Substitutions in a nanobody directed at a papain-family peptidase

The surface covered by the binder consisted of a short helical segment, the beginning of a strand and neighboring loops, with a mixture of aromatic and polar side chains. It belonged to a peptidase C1A papain C-terminal domain-containing protein from Euteleostomi. All structures were modeled, and every statement about binding is a prediction from those models, not a measurement.

Target sequence: VAITFCLPNGTCHYNPATRAATCSKFVELPYADEAALKDAVANIGPVSVAIDAKQPSFFLYRSGVYDDPRCTGDTNHAVLAIGYGTLDGKDFWLVKNSWGEYFGDKGYIRMSRNKGNHCGIASYGSYPQI

Starting nanobody (VHH) sequence: EVQLVESGGGLVQPGGSLRLSCAASGVTGRIPITGWFRQAPGKGREFVATHYNIDGSGRTNYADSVKGRFTISRDNAGNSVYLQMNSLRAEDTAVYYCLFIEWDDELNMYKEAYWGQGTQVTVSS

The two are predicted to dock like this:
């Protein structure tokens, strides 16, 4: 049966097959603010971010903290920032890539953190709200 | 629907050569990145080679274990990618998978990654 609903509060009868998700359900983080991204990852949860994934070194990553000085702020790949930490004195973001578990370290890559918004990772962060 | 079909695998003696092909159908957008991965028995899938055609110049990159022996190439008109494998060794035995990464020109972002079903290469006396 057709659901004659629609929308923002999704009254009764909302047909997701015919509707795009509403924009009012996302929070956008301040541009290029790695401290804000850290706070969001710590206090909210996984954050959608965009990165520059055009450098060949990105595809070769297996372990350690990824840091390629050729990486730019011209973002072209959407991934999840799910954590952060420090490895051998290098701050990193724990990133889940969308290319399957065989990419990187079982589908994850540790990307340099607090090094000038490396690969643009903090430029366009967002997360869903409720 | 994009589908990738690998072919060209088989049994070959050490020192021999094989040429793998991967043909894509259903592609409607640009595919700036293609590549080959492989998975030996009991091991994880590992990177072999990539071909980048983002800036029109075409760049290639190879795993150290295959440099100088394998060559990736591409036919953009047919949406096909190839892997020429020379001087094959027993440790090259694996199922080889091709990878295509689609680009969305309107969003200026990578879109979808597609994997093939694999082709077996066996290097044995």

Residues were numbered sequentially along each chain, without an antibody numbering scheme. Each round was built from and compared with the baseline, the best design at that point. The first baseline, the starting nanobody, could not be placed confidently on the target.

In round 1, tyrosine in place of Ala113 in the binder's CDR3 ranked worse. Neither design had a reliable pose, so no contact could account for the decline.

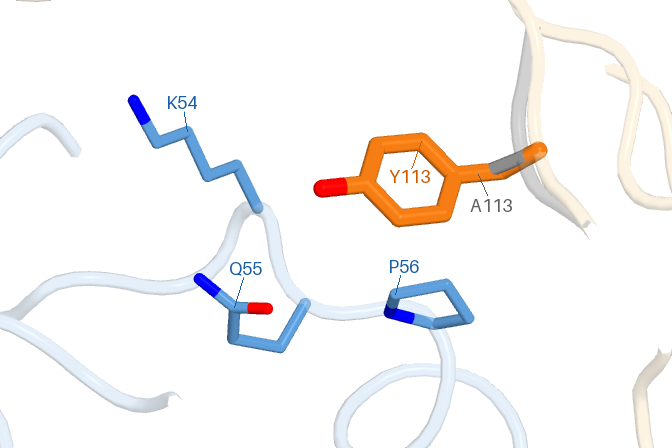
Tyrosine (new, orange) in place of Ala113 (old, gray), overlaid near target Lys54, Gln55 and Pro56 (blue). These views use one predicted model apiece and draw its polar contacts as dashes; the description keeps to bonds found in a majority of the models.

Round 2 put glutamate in place of Tyr52 in CDR2 and ranked about the same. The glutamate only grazed target Lys54, Pro56 and Phe59, and it was not kept.

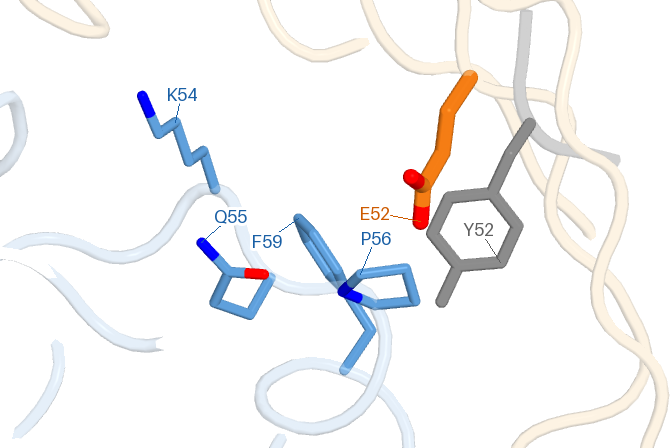
Glutamate in place of Tyr52, with target Lys54, Pro56 and Phe59.

Valines in place of both Tyr52 and CDR3 Ile101, in round 3, were expected to hurt. Both side chains became smaller, but placement stayed uncertain and their effects could not be separated.

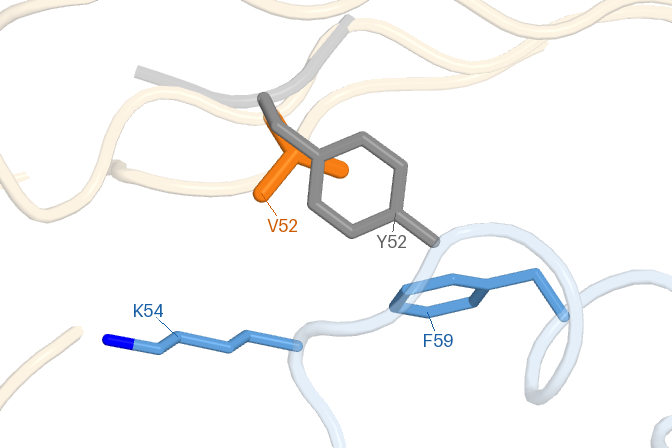
Valine in place of Tyr52, overlaid near target Lys54 and Phe59.

With asparagine in place of Tyr110 in CDR3, round 4 ranked worse. Exchanging an aromatic ring for a small polar amide left the binder without a dependable pose.

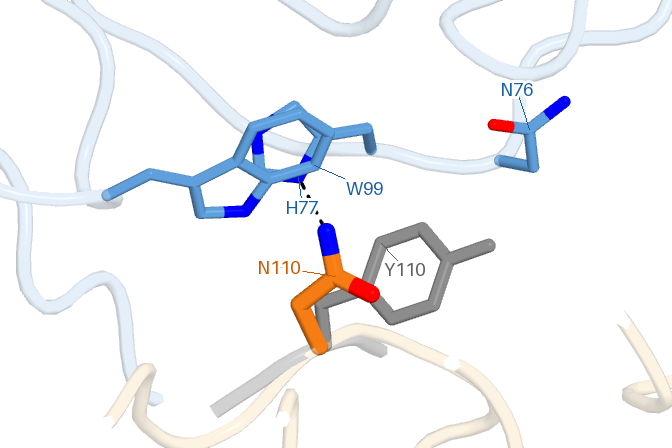
Asparagine in place of Tyr110, overlaid near target Asn76, His77 and Trp99.

Round 5, threonine in place of Asn108 in CDR3, made no appreciable difference. The threonine just brushed target Asn76, and the baseline stood.

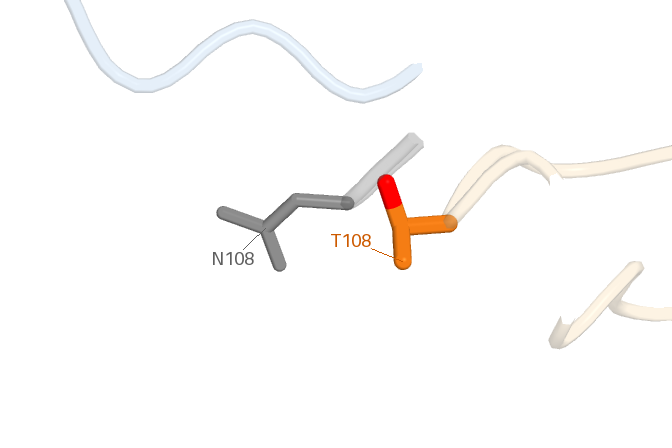
Threonine in place of Asn108, with no target residue close enough to draw.

Valine in place of Ile54 in CDR2 ranked worse in round 6. The side chain lost one carbon, but neither model was certain enough to show why that mattered.

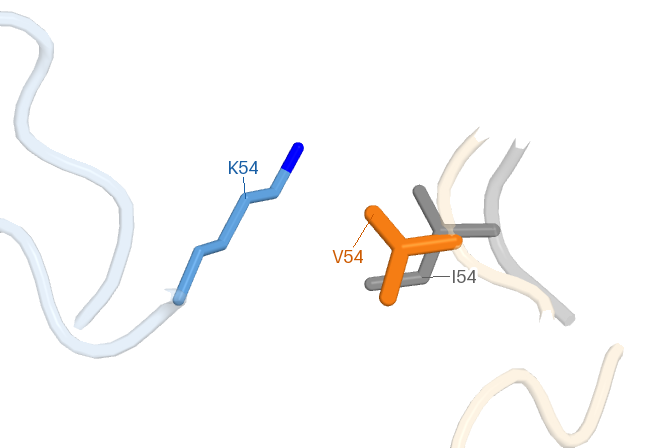
Valine in place of binder Ile54, overlaid near target Lys54.

Round 7 combined valine in place of Ile101 with lysine in place of Tyr110, and the pair was expected to hurt. No trustworthy pose emerged, and neither CDR3 substitution could be singled out.

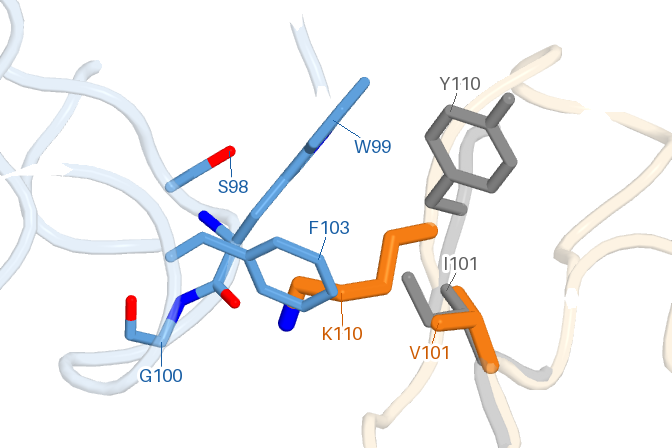
Lysine and valine in place of Tyr110 and Ile101, overlaid near target Trp99, Gly100 and Phe103.

In round 8, lysine in place of Ile33 in CDR1 and valine in place of Gly58 in CDR2 ranked worse. The pair added a charge and removed a flexible glycine, but gave no reliable contacts to interpret. The starting nanobody remained the baseline.

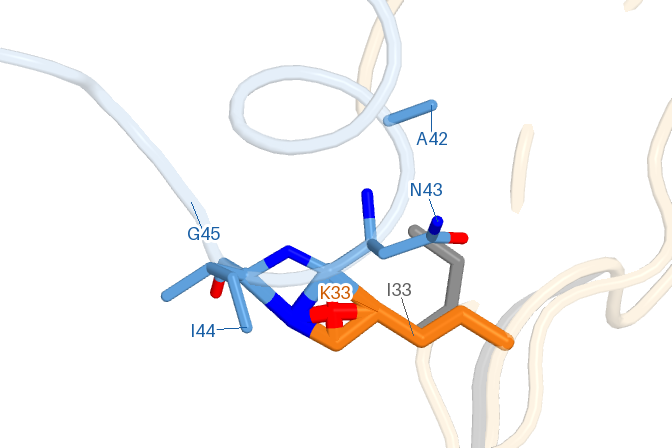
Lysine in place of Ile33, overlaid near target Ala42 through Gly45.

Round 9 put tryptophan in place of Tyr110 and ranked far better, becoming the baseline. Where the pose had been uncertain, Trp110 now lay against target Ala53, Asn76, His77 and Trp99. It hydrogen-bonded to the backbone of Ala53, and its own backbone paired with that of Asn76. The broad indole probably filled this site more fully than tyrosine, asparagine or lysine could.

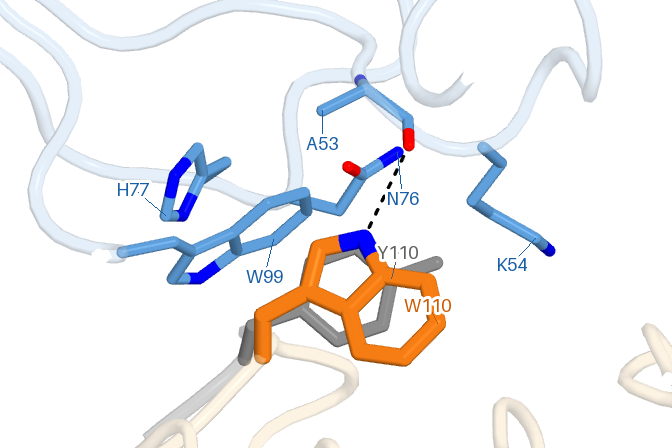
Tryptophan in place of Tyr110, with target Ala53, Asn76, His77 and Trp99.

Serine in place of Met109 and tyrosine in place of Trp110, in round 10, ranked far worse. Met109 had rested on target Asn76 and His77 beside the tryptophan, and without these two CDR3 residues the pose became uncertain again. Losing the indole was a likely cause given round 9, although serine may have contributed.

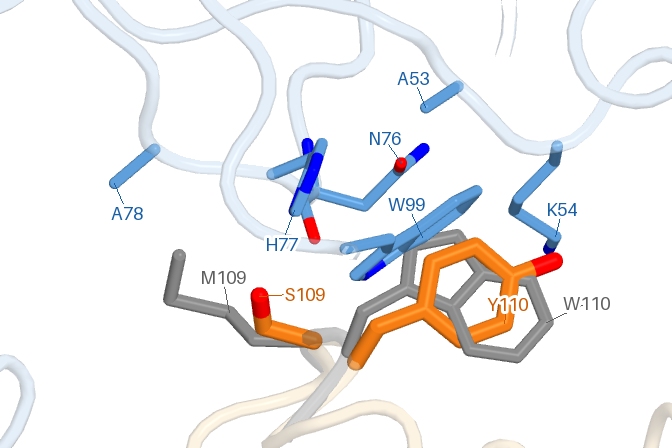
Serine and tyrosine in place of Met109 and Trp110, overlaid near target Ala53, Asn76, His77 and Trp99.

In round 11, threonine in place of Ser57 in CDR2 left the ranking essentially unchanged and was not retained. Neither residue made lasting contact with the target.

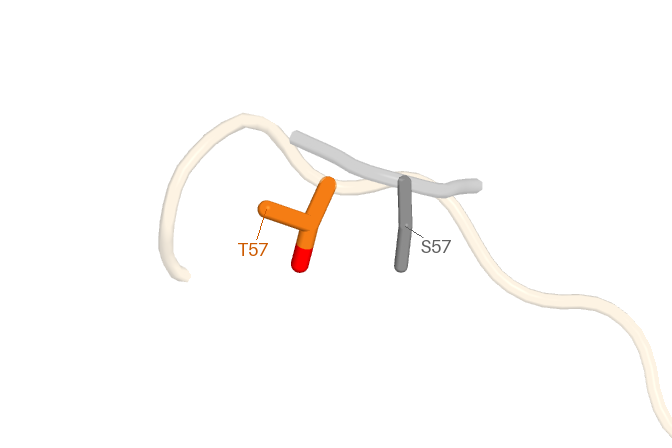
Threonine in place of Ser57, with no target residue near enough to show.

Round 12 introduced alanine in place of Pro32 and valine in place of Ile33, which together were expected to help. Both CDR1 substitutions were carried forward. Position 32 had no stable target contact before or after, and valine leaned on target Phe59 as isoleucine had. The contacts therefore neither explained the gain nor assigned it to one substitution.

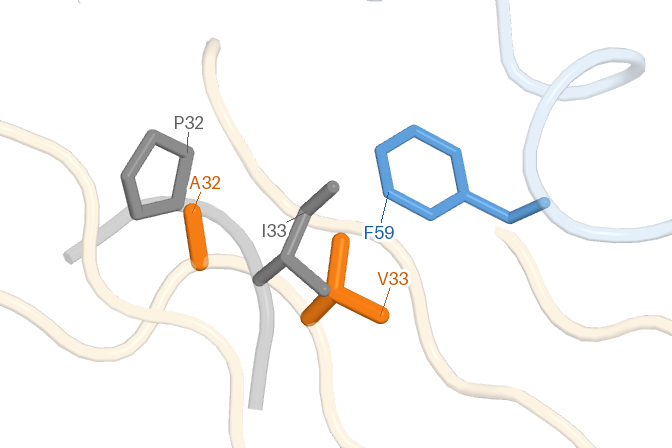
Alanine and valine in place of Pro32 and Ile33, with target Phe59.

Leucine in place of Ile54 with threonine in place of Ser57 ranked far better in round 13, and both entered the baseline. Leucine, like isoleucine, packed against target Lys54, while position 57 still lacked a steady contact. Because threonine alone had been neutral on an earlier baseline, leucine was the likelier contributor, though it was never tested alone. Its different branching may have fitted the lysine's aliphatic stem better.

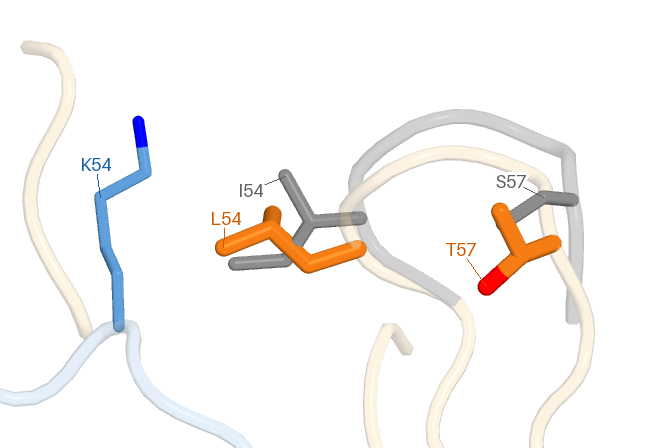
Leucine and threonine in place of binder Ile54 and Ser57, with target Lys54.

Round 14 paired valine in place of Tyr52 with tyrosine in place of Trp110 and ranked far worse. Tyr52 had hydrogen-bonded to the backbone of target Lys54 and covered Pro56 and Phe59, whereas valine reached only Phe59. Tyr110 kept the tryptophan's hydrogen bonds but lost its packing against target Asn76 and Phe59, the latter also within Trp110's reach in this baseline.

Elsewhere, binder Phe47 left target Arg62, and binder Arg59 left target Pro56 and the like-charged Arg70. Binder Asn61 and Met109 gained contacts with target Pro56 and Ala78, respectively. Reduced packing at both substituted positions plausibly outweighed these gains, and the baseline was kept.

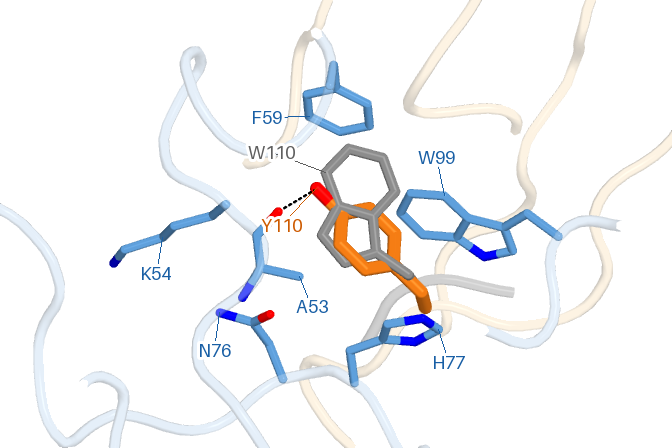
Tyrosine in place of Trp110, with target Ala53, Phe59, Asn76, His77 and Trp99.

In round 15, valine in place of Tyr52 and phenylalanine in place of Leu54 were expected to hurt greatly. Valine lost the hydrogen bond to target Lys54 and the contact with Pro56, and scarcely reached Phe59. Phenylalanine still lay against target Lys54. Binder Arg59 again parted from target Pro56 and Arg70, and binder Lys111 lost its backbone hydrogen bond to target Trp99. The contacts pointed toward the missing tyrosine, although the bulkier phenylalanine could also have shifted the binder.

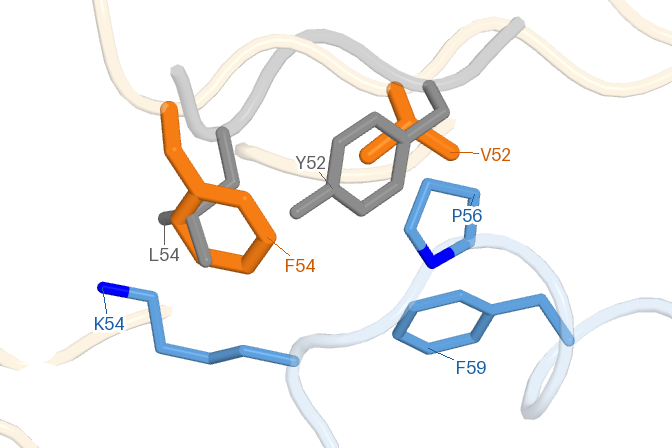
Valine and phenylalanine in place of binder Tyr52 and Leu54, with target Lys54, Pro56 and Phe59.

The best design overall came from round 13 and carried Ala32, Val33, Leu54, Thr57 and Trp110. It ranked far better than the start and had a confidently predicted interface.

Final sequence: EVQLVESGGGLVQPGGSLRLSCAASGVTGRIAVTGWFRQAPGKGREFVATHYNLDGTGRTNYADSVKGRFTISRDNAGNSVYLQMNSLRAEDTAVYYCLFIEWDDELNMWKEAYWGQGTQVTVSS

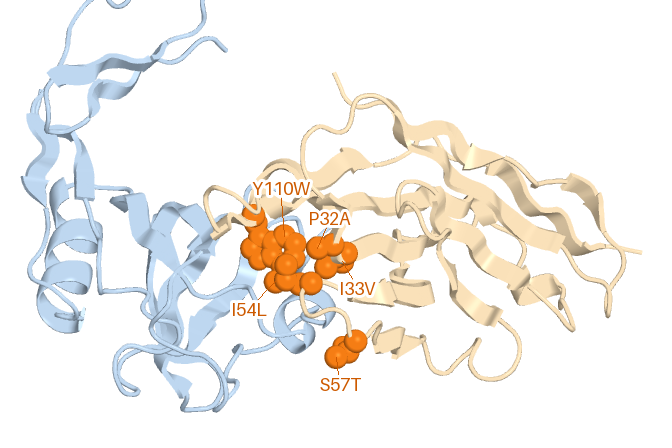
The final complex, with the target pale blue, the binder pale orange and substituted side chains as orange spheres.

For this target, the predictions most clearly favored tryptophan at binder position 110, combining backbone hydrogen bonds with packing across target Ala53, Phe59, Asn76, His77 and Trp99. Less directly, they supported tyrosine at 52 over target Pro56 and Phe59, leucine at 54 against target Lys54, and alanine at 32 together with valine at 33. Binder Met109 and Trp103 also met target Asn76, while binder Leu99, Ile101, Ala113 and Trp115 offered a nonpolar face to the patch formed by target Trp99, Tyr102 and Phe103.

The predictions disfavored smaller side chains at 110 and combinations containing valine at 52. In the starting nanobody, they also disfavored valine at 54, tyrosine at 113, and pairs containing valine at 101 or lysine at 33. Overall, they favored large aromatics able to hydrogen-bond to the target's backbone, surrounded by aliphatic side chains of suitable shape.